# Side-chain changes in a nanobody designed against a MoaB/Mog protein

The target is a MoaB/Mog domain-containing protein from Staphylococcus intermedius.

Target sequence: MLEKRLPGFGEIFRYLSYKEIGSAALMSRATMGTYRGRIMVSLPGSTGAVRLAMDELLLPELSHLVDTVSPNR

Starting nanobody, numbered sequentially like the target: QVQLQESGGGLVQPGGSLRLSCAASGSISSDTPMGWYRQAPGKQREQVATITSYYLLIYADSVKGRFTISRDNAKNTVYLQMNSLKPEDTAVYYCNAILRYTRYYREYSWGQGTQVTVSS

Predicted complex (target, then binder):
């Protein structure tokens, strides 16, 4: 039932997207939040957007993101 | 070295549901990110859903709330439950696994694809 948004993800994603596609990044939809002990991410479906998010944000920070949703971490 | 086998595609009416399965074999671990991509004729392949670990789920904005990805680690199988299907979901759906991923090197494994057709 708990849902918490992590607005920094979308902000950083659009910044990094801007460096690749310029001002079109304004139209990029990217969100992150928590739900039932899991992190839910929504991205544009393009291969480039997914690679950017995975490379620069999600995989490097995975252990820290897991700690965010774990009760005692 | 890793083989992926999709199943569950087919023809369904708008508003209907399908469940895709992807069984992985070979050298794969429960921590290997797996997911689904799709490609409609004349369009670029797009990400649909990825499960990277127990705690992290990634969806394309266009399917959020309608599709659910899940994983059975004992079977090395990933599922995609597709509800409220629309004609725009018509595509070949490919399972993938990200076997190795660094800033400069990516190693993927892909399945052969399964056709999903949403049509009256």
């Amino acid at each position: 039932m708990l849902e918490k948004r992590l607005p920094g993800f979308g902000e950083i994603f659009r910044y990094l997207s801007y460096k690749e596609i310029g001002s079109a990044a304004l139209m990029s939809r990217a969100t992150m939040g928590t739900y039932r002990g899991r992190i839910m991410v929504s991205l544009p479906g393009s291969t480039g957007a997914v690679r950017l998010a995975m490379d620069e944000l999600l995989l490097p920070e995975l252990s820290h993101l897991v700690d965010t949703v774990s009760p005692n971490r | 070295q890793v083989q992926l086998q999709e199943s569950g595609g087919g023809l369904v009416q708008p508003g209907g549901s399908l469940r895709l399965s992807c069984a992985a074999s070979g050298s794969i671990s429960s921590d290997t990110p797996m997911g689904w991509y799709r490609q409609a004729p004349g369009k670029q392949r797009e990400q649909v859903a990825t499960i990277t670990s127990y705690y992290l789920l990634i969806y394309a904005d266009s399917v959020k709330g309608r599709f659910t990805i899940s994983r059975d680690n004992a079977k090395n199988t990933v599922y995609l439950q597709m509800n409220s299907l629309k004609p725009e979901d018509t595509a070949v759906y490919y399972c993938n696994a990200i076997l190795r991923y660094t800033r400069y090197y990516r190693e993927y494994s892909w399945g052969q694809g399964t056709q999903v057709t949403v049509s009256s």

All structures and binding effects described here are computed predictions that experiments would have to confirm.

1. Tyr55→Gln in the nanobody's CDR2, together with Arg106→Phe in CDR3, is predicted to weaken binding relative to the starting design. Tyr55 rests on the target's Val66 and Val69, while Arg106 forms a salt bridge with target Asp55. Glutamine offers less nonpolar surface and phenylalanine has no charge, but the variant yields no reliable pose to show what each does. The starting design remains the running best.

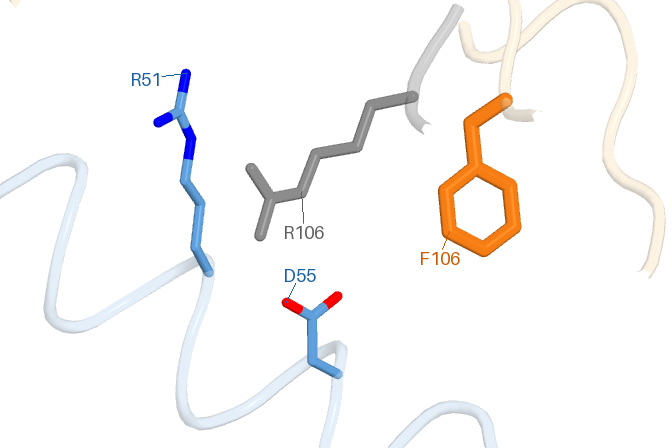
Arg106→Phe near target Arg51 and Asp55, overlaid on the earlier pose, with the old side chain gray, the new one orange and target residues blue. Dashes in these pictures mark polar contacts in a single prediction; the text goes by what most predictions agree on, which may be fewer bonds.

2. Leu56→Val in CDR2 and Tyr108→Leu in CDR3 are predicted to be advantageous together. Valine touches the target's Ile39 and Leu62 just as leucine does, and neither residue at position 108 makes a lasting contact. The contacts do not explain the gain. This variant becomes the running best.

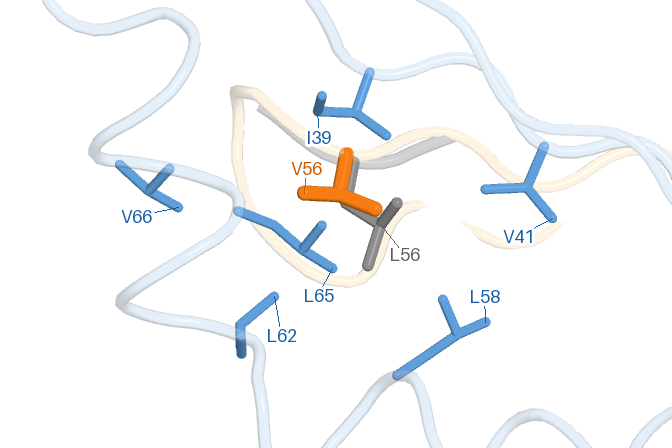
Leu56→Val among target Ile39, Val41, Leu58 and Leu62.

3. The CDR2 pair Tyr54→Glu and Tyr55→Arg is predicted to be tolerated, leaving binding about the same. Glu54 loses the ring's packing against target Arg38 and hydrogen-bonds to it through the backbone, without forming a salt bridge. Arg55 keeps the backbone bond to target Ile39 and the contact with Val66, but not Val69. The nanobody's Thr52 also loses touch with target Met54. Neither ring appears essential, though the running best stays unchanged.

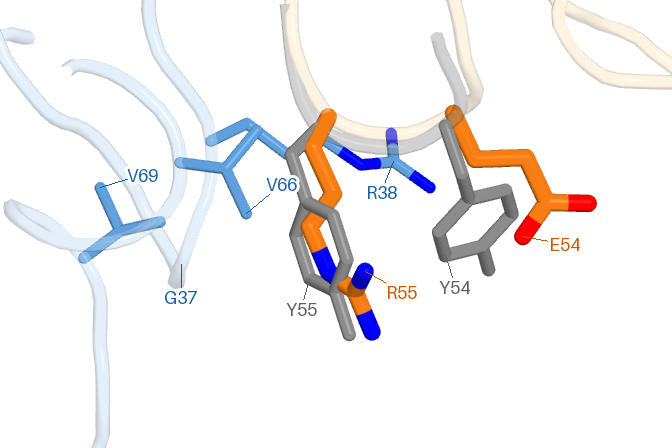
Tyr54→Glu and Tyr55→Arg beside target Arg38, Val66 and Val69.

4. Combining Tyr54→Met and Ile58→Val in CDR2 is predicted to have little effect on binding. Met54 likewise gives up packing on target Arg38 and holds it by a backbone hydrogen bond. The shorter Val58 still meets the target's Val41 and Leu43 but no longer reaches its Leu58. These losses seem affordable, and the changes are not kept.

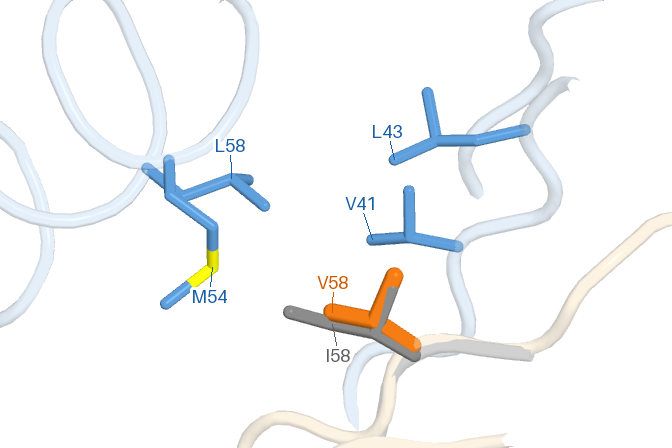
Ile58→Val next to target Val41, Leu43, Met54 and Leu58.

5. Thr52→Val, alone in CDR2, is predicted to strengthen binding. Both residues lie against Met54 on a target helix. Valine has nearly the shape of threonine, with a methyl group replacing the hydroxyl, so it probably suits this nonpolar neighbor better. Val52 joins the running best.

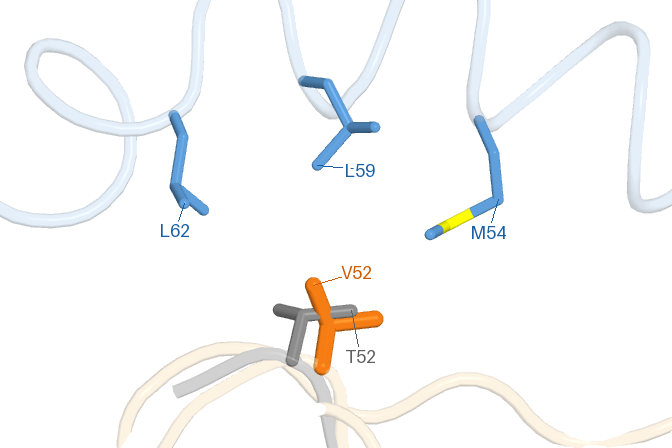
Thr52→Val facing target Met54, Leu59 and Leu62.

6. Arg106→Tyr in CDR3 is predicted to be damaging. Arginine leans on target Arg51, despite their like charges, and forms a salt bridge with Asp55. Tyrosine keeps only the packing on Arg51. The salt bridge apparently outweighs any repulsion, and Arg106 stays.

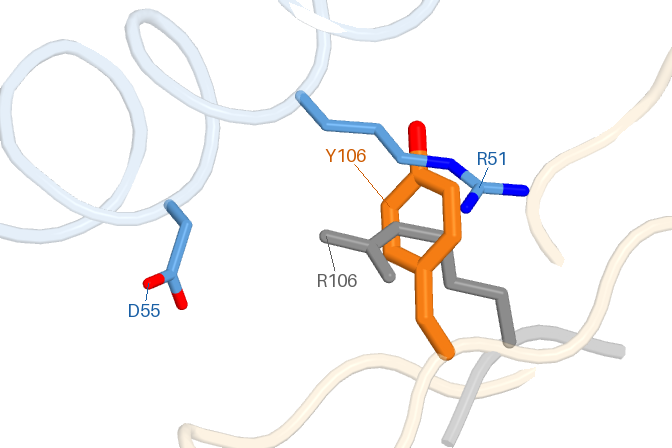
Arg106→Tyr beside target Arg51 and Asp55.

7. With Leu57→Ala in CDR2, binding is predicted to weaken. Leucine covers Arg38 and Met40 on a target strand while its backbone pairs with Ile39 and Val41. Alanine preserves the pairing but reaches neither side chain, and the nanobody's Tyr54 now bonds to Arg38 through its side chain instead of its backbone. Lost packing is the likely cost, so leucine is retained.

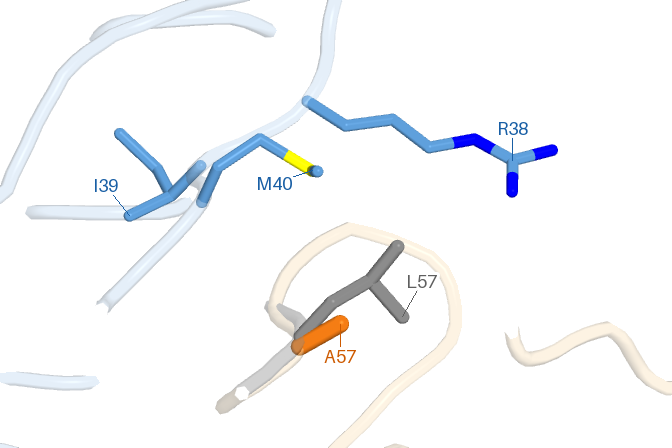
Leu57→Ala over target Arg38, Ile39 and Met40.

8. Tyr54→Gln in CDR2, with Arg103→Thr and Arg106→Phe in CDR3, is predicted to be severely damaging. In the running best, Tyr54 lies against target Arg38, Arg103 has no persistent partner, and Arg106 pairs with target Asp55. The variant has no trustworthy pose. Removing two positive charges near the target's Asp55 and Glu56 may contribute, but the three effects cannot be separated, and none of the changes is kept.

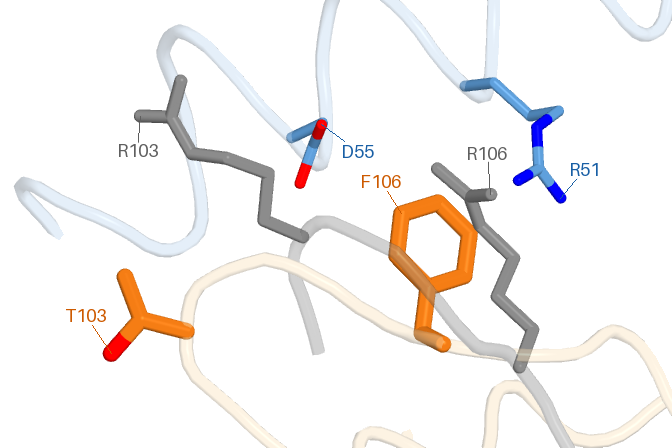
Arg106→Phe and Arg103→Thr, shown with target Arg51 and Asp55.

9. Asp31→Thr in CDR1 plus Arg106→Tyr in CDR3 is predicted to weaken binding. Position 31 has no stable target contact before or after. Tyr106 again touches target Arg51 without replacing the salt bridge to Asp55, which is probably enough to explain the result, given variant 6. The running best stands.

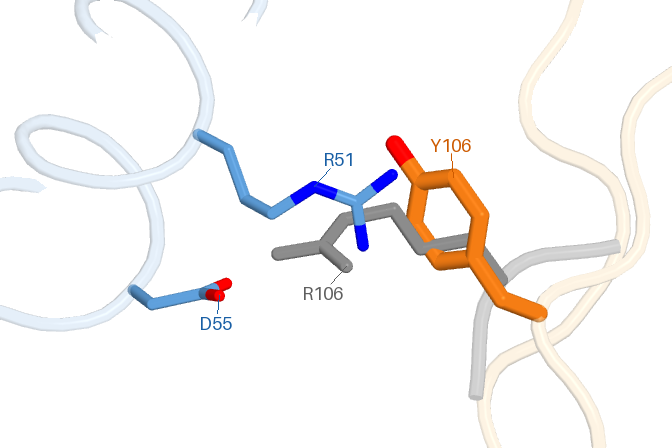
Arg106→Tyr with target Arg51 and Asp55.

10. Two CDR3 changes, Ile98→Val and Arg106→Phe, are predicted to weaken binding greatly. Either residue at position 98 only grazes target Met54. Phe106 meets the target's Thr47 and Arg51 but cannot form the salt bridge. Elsewhere, the nanobody's Pro33 and Val56 gain contacts with target Met54 and Leu58, respectively, while its Tyr55 leaves Val69 and its framework Asp61 loses a backbone bond to Leu43. The added packing seems unable to offset the losses, and the variant is dropped.

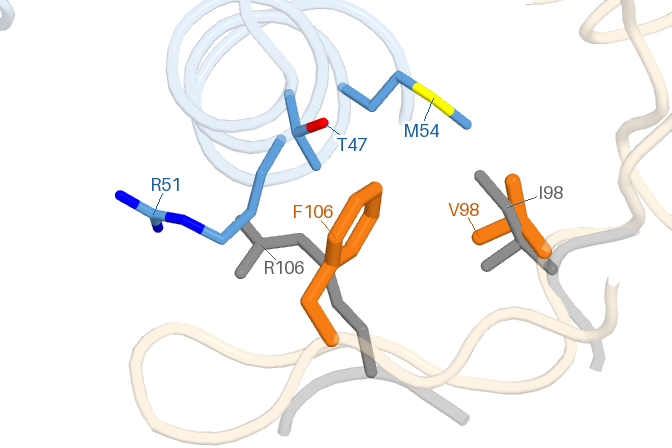
Arg106→Phe and Ile98→Val near target Thr47, Arg51 and Met54, with the old nanobody overlaid on the new pose.

11. Leu57→Arg in CDR2 with Tyr101→Phe in CDR3 is predicted to be highly damaging. Arg57 keeps the backbone pairing but loses target Met40 and brings a positive charge against Arg38, from which the nanobody's Tyr54 also disengages. Phe101 touches target Leu59 as tyrosine does. Position 57 is the likelier cause, although this pair does not isolate it. Neither change goes forward.

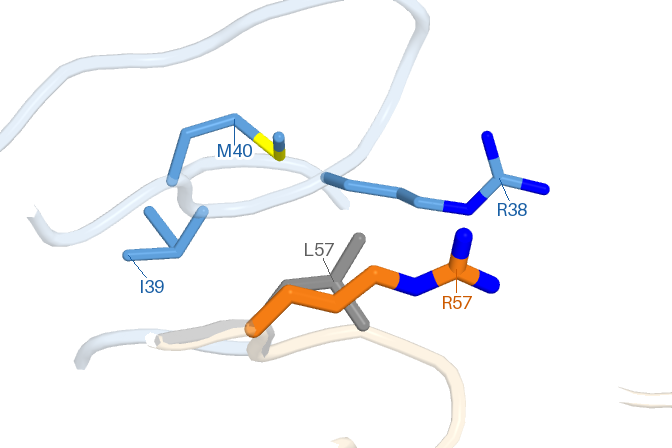
Leu57→Arg against target Arg38, Ile39 and Met40.

12. Ser53→Phe and Tyr55→His in CDR2, combined with Arg106→Tyr in CDR3, are predicted to weaken binding sharply. Ser53 only brushes target Leu62, whereas Phe53 reaches Val66, and His55 preserves tyrosine's contacts. Tyr106 now hydrogen-bonds to target Asp55 and the backbone of Arg51. The nanobody's Arg103 gains a salt bridge to target Glu56, while its Val56 loses Leu62. A neutral hydrogen bond may be a poor substitute for Arg106's charge pair, but the contacts do not account for so large a loss. The running best is unchanged.

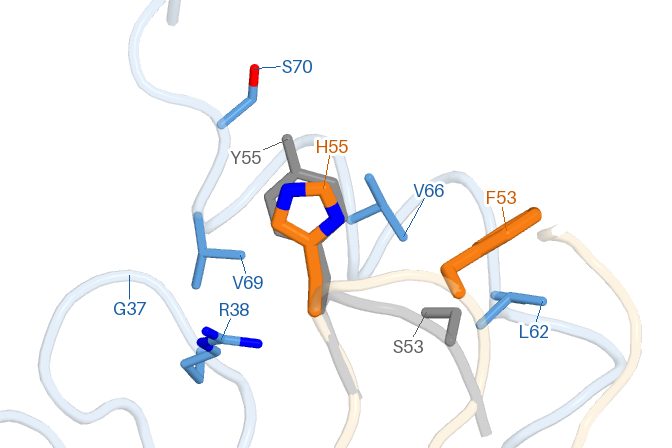
Tyr55→His and Ser53→Phe near target Leu62, Val66 and Val69.

13. Pairing Tyr54→Glu in CDR2 with Arg106→Leu in CDR3 is predicted to be very damaging. Glu54 keeps the backbone bond to target Arg38 but not the packing. Leu106 lies against the target's Arg51 and Asp55 with no charge to complement the aspartate. Since Glu54 appears in the tolerated variant 3, suspicion falls mainly on position 106. Both changes are discarded.

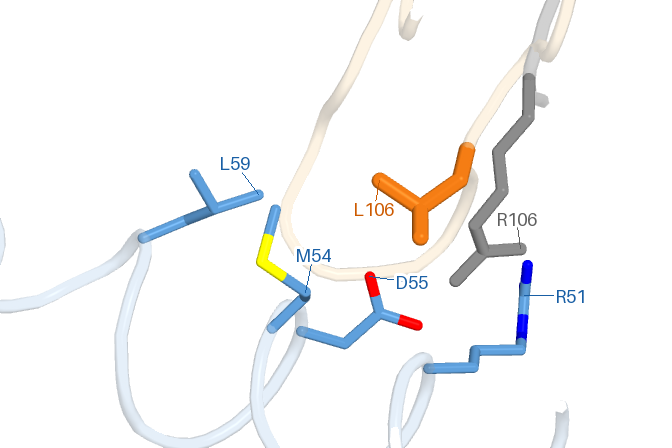
Arg106→Leu alongside target Arg51, Met54, Asp55 and Leu59.

14. Met34→Leu in CDR1 and the reversion Val56→Leu in CDR2 are predicted to strengthen binding. Position 34 makes no consistent target contact with either residue. Leu56 adds the target's Leu58 to its contacts with Ile39 and Leu62, and the nanobody's Arg103 forms a salt bridge with target Glu56. Fuller packing may help, but variant 2 improves with the opposite swap, so leucine cannot be credited alone. This variant is the new running best.

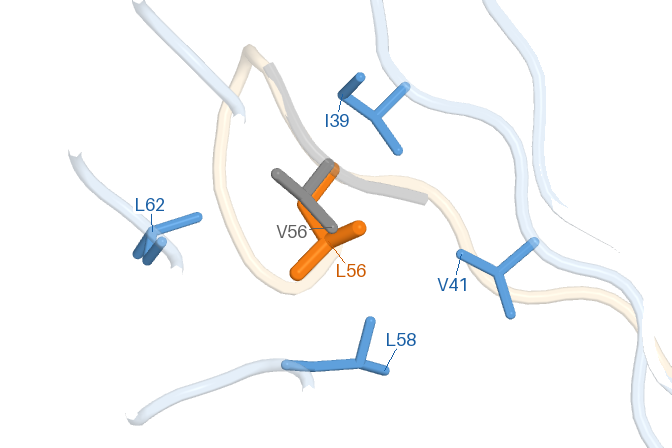
Val56→Leu among target Ile39, Val41, Leu58 and Leu62.

15. On this background, Arg106→Tyr in CDR3 is predicted to be damaging. Tyrosine keeps the contact with target Arg51 and forfeits the salt bridge to Asp55, while the nanobody's Leu57 slips off target Met40. The agreement with variant 6 suggests that the charge pair matters in both settings. Arginine is kept.

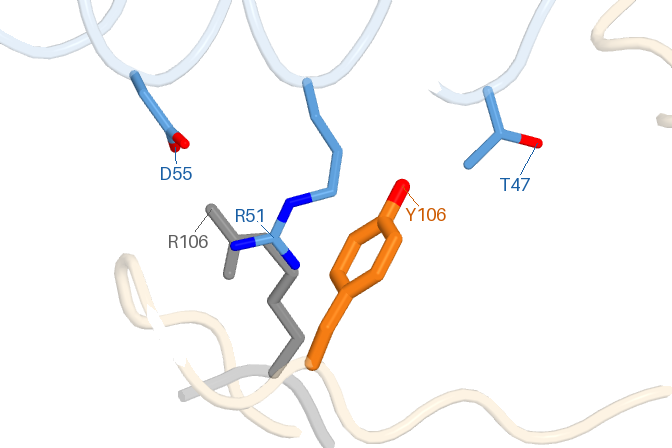
Arg106→Tyr near target Thr47, Arg51 and Asp55.

16. Leu57→Asn in CDR2 is predicted to weaken binding substantially. Asparagine retains the backbone pairing and touches target Met40, but no longer packs against Arg38. Although close to leucine in size, it puts a polar amide on a surface that seems to prefer hydrocarbon. Leu57 remains in place.

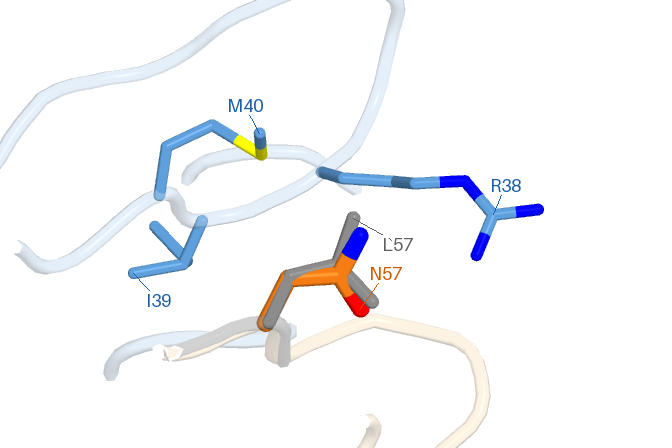
Leu57→Asn over target Arg38, Ile39 and Met40.

17. Ser53→Thr and Ile58→Leu in CDR2, together with Tyr101→Trp in CDR3, are predicted to be advantageous. Thr53 packs against target Leu62, where serine has no lasting contact. The nanobody's Leu58 keeps isoleucine's partners, the target's Val41, Leu43 and Leu58. Trp101 preserves the hydrogen bond to target Asp55 and the contacts with Met54 and Leu59, and its larger ring packs on Arg51 in place of Asp55. Framework Gln47 also settles against target Gly45. Better surface coverage is a plausible explanation, though no single change is isolated. All three are kept.

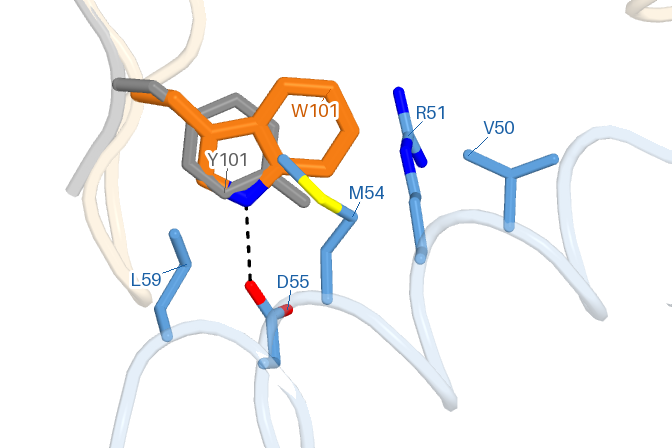
Tyr101→Trp beside target Val50, Arg51, Met54, Asp55 and Leu59.

Variant 17 is the best design overall and is predicted to bind much more strongly than the start, with a confidently modelled interface. It carries Met34→Leu, Thr52→Val, Ser53→Thr, Ile58→Leu, Tyr101→Trp and Tyr108→Leu.

Final nanobody: QVQLQESGGGLVQPGGSLRLSCAASGSISSDTPLGWYRQAPGKQREQVATIVTYYLLLYADSVKGRFTISRDNAKNTVYLQMNSLKPEDTAVYYCNAILRWTRYYRELSWGQGTQVTVSS

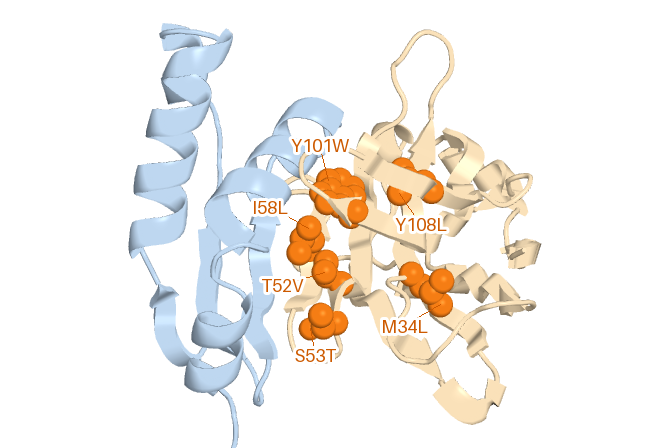
The final complex, with the target pale blue, the nanobody pale orange and side chains that differ from the start as orange spheres.

For this target, the predictions favor a binder that pairs its backbone with the strand at Ile39, Val41 and Leu43, here through nanobody residues 55, 57, 59 and 61. They favor nonpolar side chains around that pairing: valine at 52 against target Met54, leucine at 57 over Arg38 and Met40, and aliphatic residues at 56 and 58 facing the hydrophobic patch between strand and helices. Thr53 and Trp101 suit the neighboring surface, though they are supported only in combination, and positions 54 and 55 appear more permissive. The framework salt bridge from Asp61 to target Arg29 is present at both start and finish but is untested.

At the target's acidic Asp55 and Glu56, the predictions favor positive charge, above all the nanobody's Arg106, with Arg103 as a less constant partner. They argue against neutral replacements at 106, even those that add contacts, and against small, polar or positively charged residues at 57.